# Mutating a nanobody against a Dysgonomonas YcxB-like protein

The target is a YcxB-like C-terminal domain-containing protein from Dysgonomonas.

Target sequence: MGVFLYSLSMLELNYELEEEDLLQLQLYFASKDEMQIKQRRKEKYRMIGLSLLCGLLLFFDEGYRLLSYFFLGSSVLFFIIYPWWSVWFYKRMYRKHISESMRAEFPYNTKLLLGSEFIEIETKKGYRHYDVKEMDTIIETEHHFFIVTSRQVSIIVPKHRMNNAEEVKMRLLRYKENNQVSFVEDMDWKWK

Starting nanobody, numbered sequentially: DVQLVESGGGLVQPGGSLRLSCAASGFPFFLYSMGWFRQAPGKEREFIGAIRSGGGKTFYAVSEKGRFTISRDNSKNTLYLQMNSLRPEDTAVYYCAAVFGVEGIEEGPAYWGQGTLVTVSS

Predicted structure:
Amino acid sequence: MGVFLYSLSMLELNYELEEEDLLQLQLYFASKDEMQIKQRRKEKYRMIGLSLLCGLLLFFDEGYRLLSYFFLGSSVLFFIIYPWWSVWFYKRMYRKHISESMRAEFPYNTKLLLGSEFIEIETKKGYRHYDVKEMDTIIETEHHFFIVTSRQVSIIVPKHRMNNAEEVKMRLLRYKENNQVSFVEDMDWKWK
Amino acid sequence: DVQLVESGGGLVQPGGSLRLSCAASGFPFFLYSMGWFRQAPGKEREFIGAIRSGGGKTFYAVSEKGRFTISRDNSKNTLYLQMNSLRPEDTAVYYCAAVFGVEGIEEGPAYWGQGTLVTVSS
Repeated sequence: MGVFLYSLSMLELNYELEEEDLLQLQLYFASKDEMQIKQRRKEKYRMIGLSLLCGLLLFFDEGYRLLSYFFLGSSVLFFIIYPWWSVWFYKRMYRKHISESMRAEFPYNTKLLLGSEFIEIETKKGYRHYDVKEMDTIIETEHHFFIVTSRQVSIIVPKHRMNNAEEVKMRLLRYKENNQVSFVEDMDWKWK
Repeated sequence: DVQLVESGGGLVQPGGSLRLSCAASGFPFFLYSMGWFRQAPGKEREFIGAIRSGGGKTFYAVSEKGRFTISRDNSKNTLYLQMNSLRPEDTAVYYCAAVFGVEGIEEGPAYWGQGTLVTVSS
């Protein structure tokens, strides 16, 4: 009765979320958050700057000339290597934190219903109904849709584990047309 | 160990203002969205508002818009709640909460503070 009507106008998705899916969500927002970006840059320059300063100060004492070369050399080497180290370090930090707080939750089974003006989600934590007016932003990356609600809850839809991703996208685009929901296509996004 | 310690509560006259602080430790504060809740005697815990991990986007319960302001200082690992134009019905225990954004989960905050009592009375 009500279920049949939902089948005519609703798109039902069943999928499992893995640790990597949550990691990609966290990395996406970390890459876009100006304050987190500034903090990472500050830490970069602090580390390089301290090593360079130590090297320069030691250079004027001949007894410590070799140690001075070590600090100066390591400063240059770290500046060159930092982009790759940074990508690894922060990704590892996010993954570790997700593992520590969420390990027993995975695989995270999700049933998502995309209706005309609402979204329903059912997980092991319970059932929730969201009016589309409660949505803030829908983000599309190469492998995911992220649906961000006004209550700081993000719904992850893994495109690569479903065969109807284009149908899902068309439904999500209708939410943008009928409401004040933003839709952001960021298909080329990669963790820095 | 994770700790969220609220402070700044107390007795205040109606129409007055109060600023609550929540000091966080034991976790990477800047990764978390933070929120404020309150619980009046005999009532369910009520959402006040939240601020995203980056500190640039805030959300408030409709009933509290305009009187309360949420801010955070990631360099001090501290969350703030500025409450203005206080009324006797604002009397409650105020809780700080930390949320790690997890898709599809509606259980509320991952970490809670111990709470601080705010009493609005003449």

Every structure and effect on binding here is a computed estimate; none is measured.

## 1. Position 33

Does mutating the binder's serine 33 to phenylalanine improve recognition of the target? Yes, predicted recognition improves. The starting nanobody cannot be placed reliably, whereas this design can, with Phe33 in CDR1 resting against target Gln152. It becomes the running best.

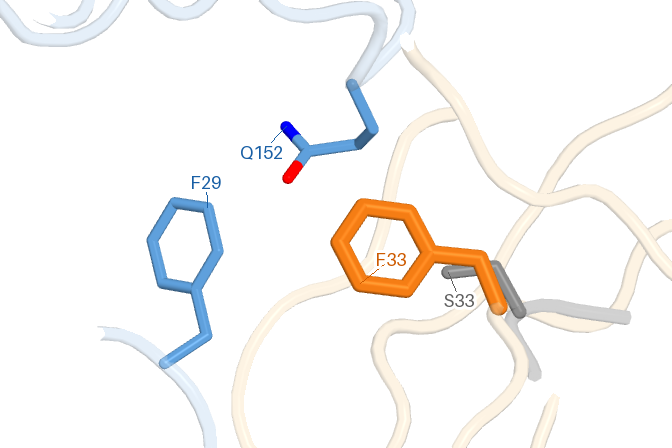
Serine 33 (gray) to phenylalanine (orange), with target Phe29 and Gln152 (blue). Dashes in these pictures mark polar contacts in a single prediction; a bond that most other predictions lack is treated as absent in the text.

## 2. Positions 30, 31 and 102

Where does a design with phenylalanine 30 to lysine, leucine 31 to asparagine and valine 102 to threonine land? Far below the running best, by prediction. Previously, Phe30 meets target Met93, Leu31 meets Tyr94 and His97, and Val102 meets Leu22 and Ile156. Now no reliable pose emerges, perhaps because these hydrophobic side chains all turn polar.

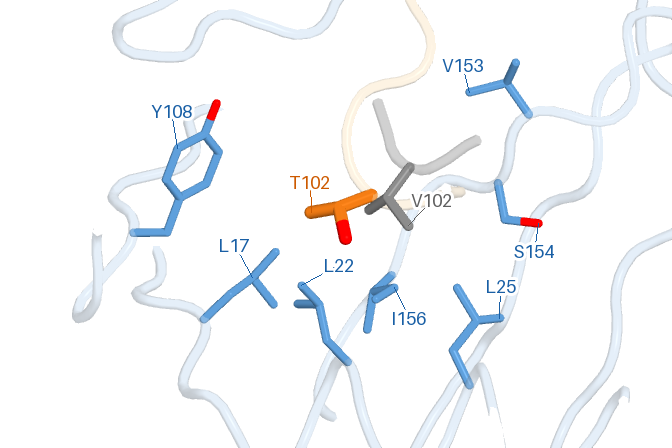
Valine 102 to threonine, with target Leu22 and Ile156.

## 3. Positions 103 and 107

Is binding preserved with glutamate 103 to glycine and glutamate 107 to leucine? Yes, predicted binding is essentially preserved, and the running best stands. In a shifted pose, position 103 gives up its salt bridge to target Arg128 and hydrogen bonds to Tyr130 and Ser154. Position 107, formerly against target Lys125 alone, reaches Met102, Phe106 and Tyr108. Loss and gain may cancel.

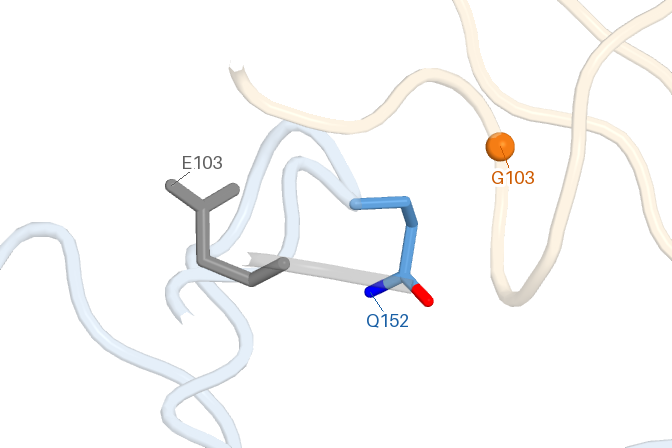
Glutamate 103 to glycine near target Gln152, with the old binder overlaid on the new pose.

## 4. Positions 33 and 102

Do phenylalanine 33 to serine and valine 102 to alanine improve recognition? Yes, modelled recognition improves, and both carry forward. Ser33 lets go of target Gln152, while Ala102 leaves Leu22 and Ile156 and only grazes Ser154, so the contacts do not explain the gain. Ala102 is now the sole difference from the start.

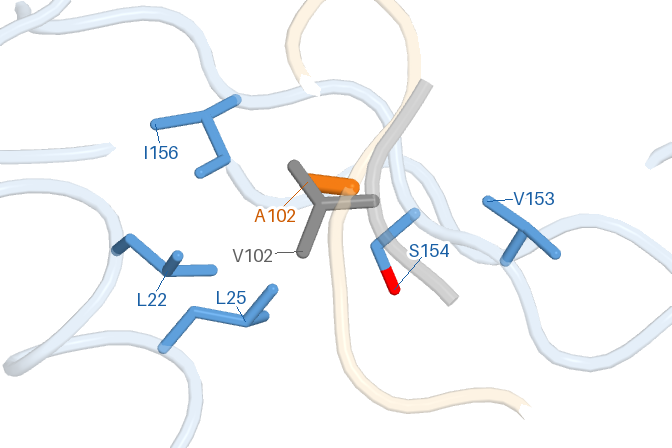
Valine 102 to alanine, with target Leu22, Ser154 and Ile156.

## 5. Positions 53 and 56

Where do serine 53 to histidine and glycine 56 to phenylalanine place the design? Below the running best in the prediction. The pose moves as position 53 in CDR2 trades a hydrogen bond to target Gln36 for one to Gln26. Phe56, like the glycine, only brushes target Asp33, so its bulk seems to buy little.

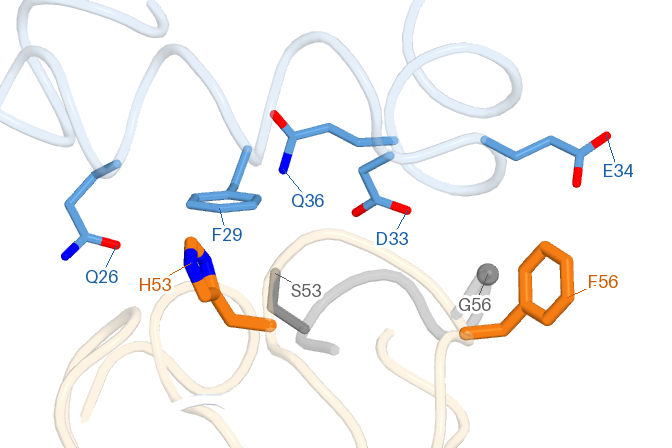
Serine 53 to histidine and glycine 56 to phenylalanine, with target Gln26, Asp33 and Gln36.

## 6. Positions 50, 103 and 104

Does binding survive alanine 50 to serine, glutamate 103 to valine and glycine 104 to tryptophan? It is predicted to survive and improve, giving a new running best. None of these positions had a steady contact in design 4, and Ser50 still has none. In the new pose, Val103 meets target Val153 and pairs backbones with Ser154, while Trp104 lies among target Leu17, Leu22, Ala104, Phe106, Tyr108 and Ile156. Covering this hydrophobic patch plausibly helps, though no mutation is tested alone.

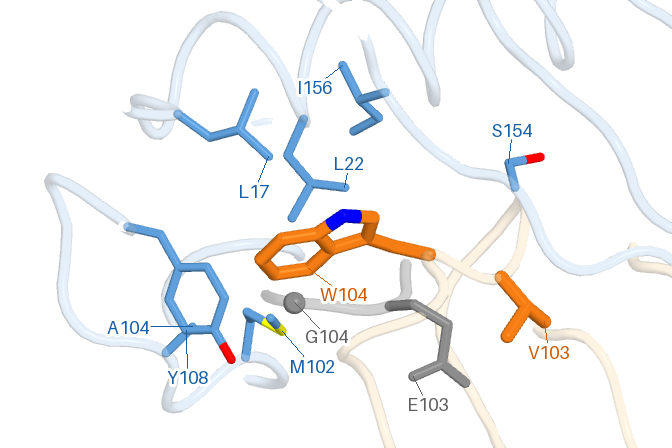
Glycine 104 to tryptophan and glutamate 103 to valine near target Leu22, Tyr108 and Ser154, with the old binder overlaid on the new pose.

## 7. Position 101

Does glycine 101 to proline improve recognition? No, computed recognition worsens sharply. Pro101 sits more fully against target Gln26, but Ala102 loses its backbone hydrogen bond to that residue, and Val103 leaves target Val153. Proline restricts the backbone, which suggests that CDR3 needs a shape glycine allows.

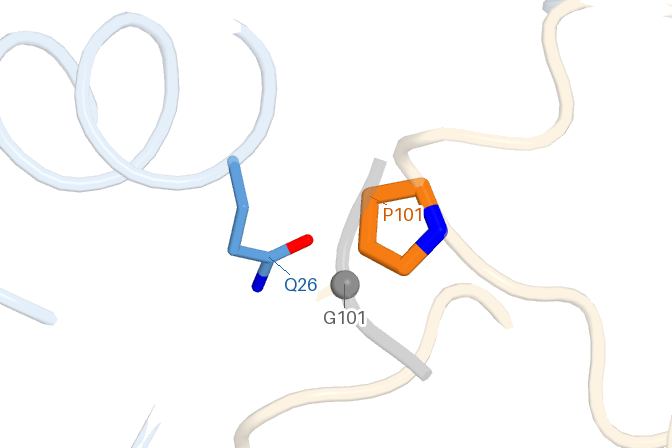
Glycine 101 to proline, with target Gln26.

## 8. Positions 52, 54 and 105

Where does the design land with arginine 52 to leucine, glycine 54 to isoleucine and isoleucine 105 to phenylalanine? It is predicted far below the running best. Leu52 cannot keep arginine's hydrogen bond to target Gln152, and Phe105 loses isoleucine's contacts with target Arg128, Tyr130 and Val153. These losses may outweigh Ile54's gains at target Phe29 and Asp33.

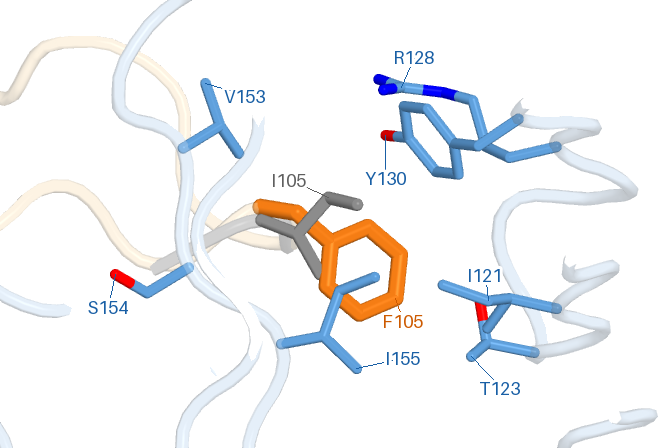
Isoleucine 105 to phenylalanine, with target Ile121, Tyr130 and Ile155.

## 9. Positions 54 and 105

Is binding preserved with glycine 54 to serine and isoleucine 105 to leucine? No, expected binding is reduced. Ser54 settles against target Met35, but Leu105 loses target Tyr130 and a backbone hydrogen bond to Arg128. Isoleucine's shape may suit these strands better than leucine's or phenylalanine's, although position 54 changes in both designs.

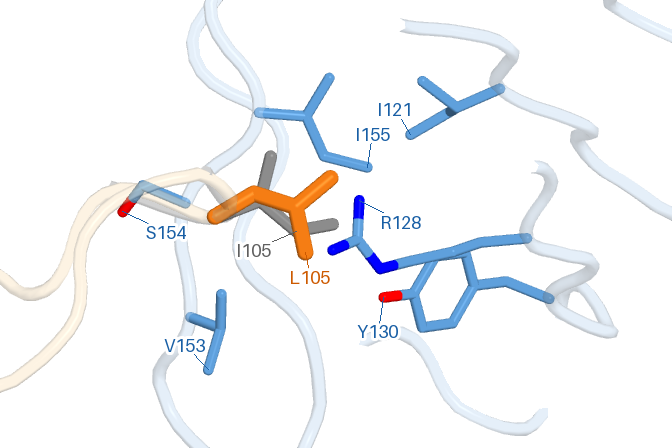
Isoleucine 105 to leucine, with target Ile121, Arg128 and Tyr130.

## 10. Positions 30, 31 and 54

Do phenylalanine 30 to tryptophan, leucine 31 to aspartate and glycine 54 to methionine improve recognition? No, predicted recognition is much worse. As the pose shifts, Trp30 retains target Gln39 and Met54 reaches Gln36 and Gln39, but Asp31 abandons Met93 and Tyr94. Together with Asn31 in design 2, this suggests that this helix face prefers a nonpolar partner.

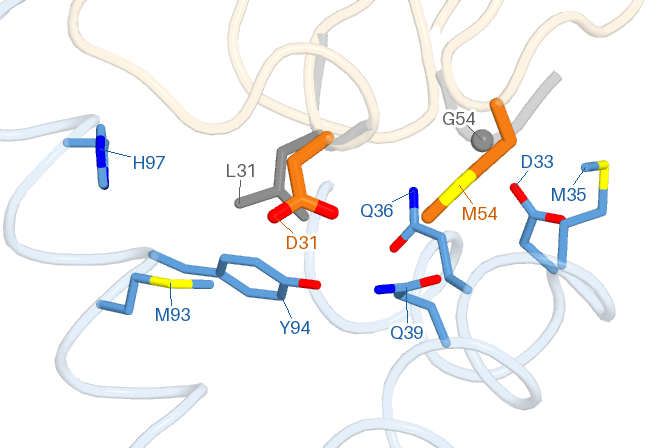
Glycine 54 to methionine and leucine 31 to aspartate, with target Gln36, Gln39, Met93 and Tyr94.

## 11. Positions 32, 54 and 100

Where do tyrosine 32 to lysine, glycine 54 to phenylalanine and phenylalanine 100 to valine leave the design? Far below the running best, with no dependable predicted pose. Beforehand, Tyr32 and Gly54 only skim the target, whereas Phe100 lies against its Gln26, Tyr94, His97 and Ile98. Losing that ring is a plausible cause, but the other mutations may share the blame.

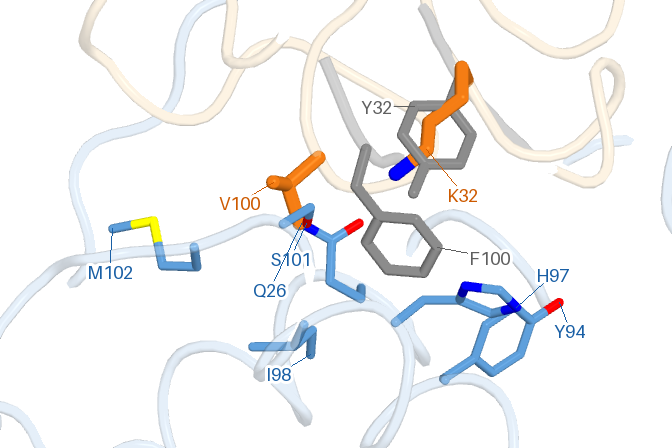
Phenylalanine 100 to valine and tyrosine 32 to lysine, overlaid on the earlier pose near target Tyr94, His97 and Ile98.

## 12. Positions 30 and 106

Does binding hold with phenylalanine 30 to serine and glutamate 106 to valine? No, modelled binding weakens. Ser30 scarcely reaches target Gln39, where the ring rested. Val106 still touches target Tyr108 but forfeits glutamate's hydrogen bonds to Tyr108, Thr123 and Lys125 and its salt bridge to Arg128, probably a costly loss.

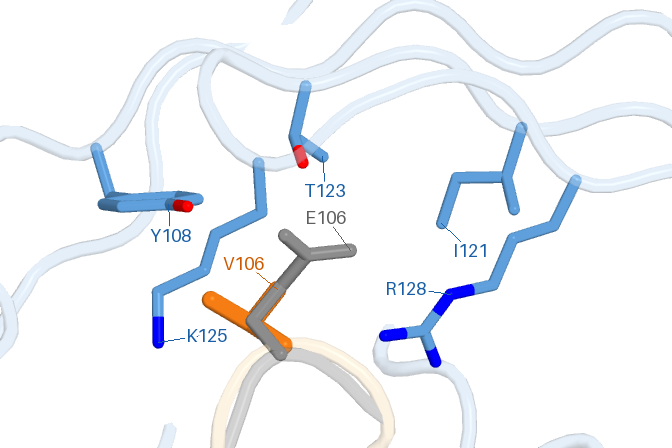
Glutamate 106 to valine, with target Tyr108, Thr123 and Arg128.

## 13. Positions 102 and 107

Do alanine 102 to valine and glutamate 107 to leucine improve recognition? Yes, predicted recognition improves, and this design replaces design 6 as the running best. Val102 keeps target Gln26 and Phe29, exchanging Leu25 for Ala30, Asp33 and Gln36. Where glutamate met only target Met102, Leu107 adds Phe106, Tyr108 and a backbone hydrogen bond to Lys125.

The pose also shifts, and binder Arg52 gains a salt bridge to target Asp33. Val102 thus has different neighbours from those it had before design 4, which may explain why restoring it is now compatible with a gain.

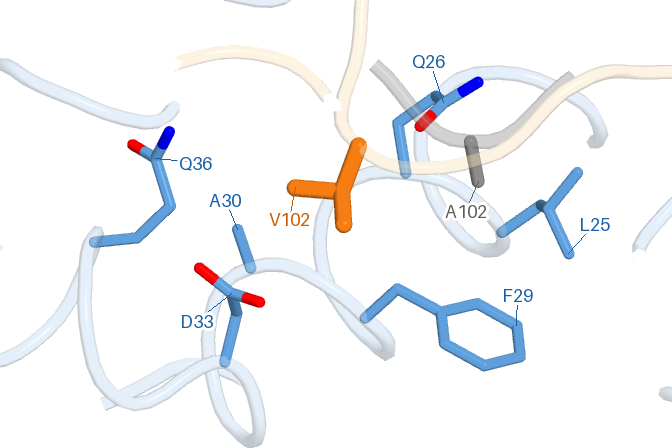
Alanine 102 to valine, with target Gln26, Phe29, Ala30 and Asp33.

## 14. Positions 50 and 104

Where does the design land with serine 50 to alanine and tryptophan 104 to glycine? The prediction puts it below the running best. Ala50 loses a faint touch on target Arg151. Gly104 still pairs backbones with target Ser154 but no longer covers Val153, and binder Arg52 loses its bonds to Asp33 and Gln152. Some of the cost may therefore be indirect.

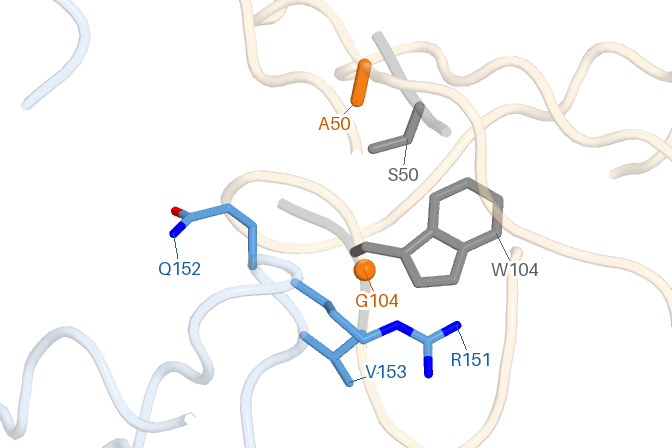
Tryptophan 104 to glycine and serine 50 to alanine, with target Arg151, Gln152 and Val153.

## 15. Positions 53, 55 and 104

Is binding preserved with serine 53 to leucine, glycine 55 to leucine and tryptophan 104 to asparagine? No, predicted binding falls steeply. In an altered pose, Leu53 lacks serine's hydrogen bond to target Gln36, Leu55 loses a glancing contact with Met35, and Asn104 only brushes Val153 and Ser154. Both designs that remove Trp104 fare worse, suggesting that it matters, though neither isolates it.

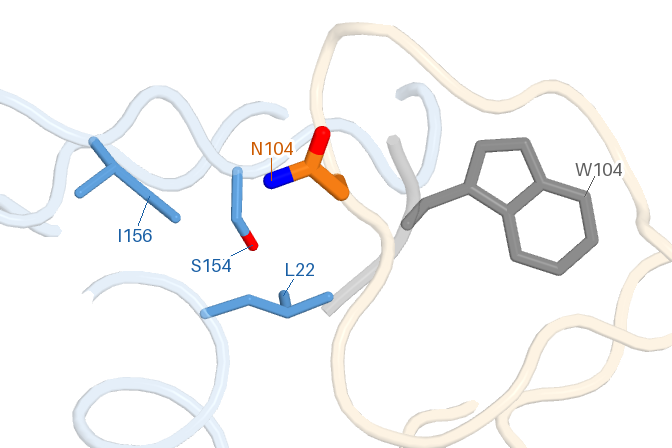
Tryptophan 104 to asparagine near target Leu22, Ser154 and Ile156, with the old binder overlaid on the new pose.

## What does this target want from a binder?

Design 13 is the overall best, predicted to be far better than the start, with a confidently modelled interface. Its net mutations are alanine 50 to serine, glutamate 103 to valine, glycine 104 to tryptophan and glutamate 107 to leucine.

Final sequence: DVQLVESGGGLVQPGGSLRLSCAASGFPFFLYSMGWFRQAPGKEREFIGSIRSGGGKTFYAVSEKGRFTISRDNSKNTLYLQMNSLRPEDTAVYYCAAVFGVVWIELGPAYWGQGTLVTVSS

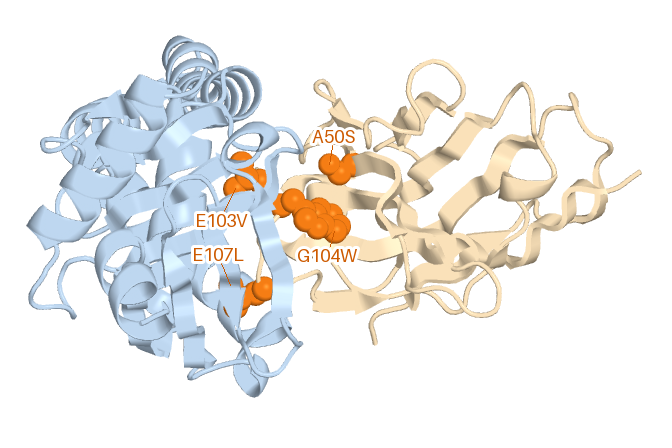
The final complex, with the target pale blue, the binder pale orange and side chains that differ from the start as orange spheres.

The predictions favor a largely hydrophobic CDR3. Against the target's helices, aromatic Phe100 covers Tyr94, His97 and Ile98, while compact Val102 and Val103 meet Phe29. Bulky Trp104 lies along the target strand at Val153 and Ser154, and Leu107 covers target Met102, Phe106 and Tyr108. In CDR1, nonpolar Phe30 and Leu31 rest on target Gln39 and Met93.

They favor polar side chains where partners are available. Glu106, in the final pose, bonds with target Arg128 and Tyr130, Arg52 with Asp33 and Gln152, and Ser53 with Gln36.

The clearest thing to avoid is proline in place of Gly101. Designs with polar residues at 30 or 31, larger ones at 53 to 56, smaller ones at 100 or 104, or replacements for Arg52, Ile105 or Glu106 are also disfavored, though that evidence comes from combined mutations.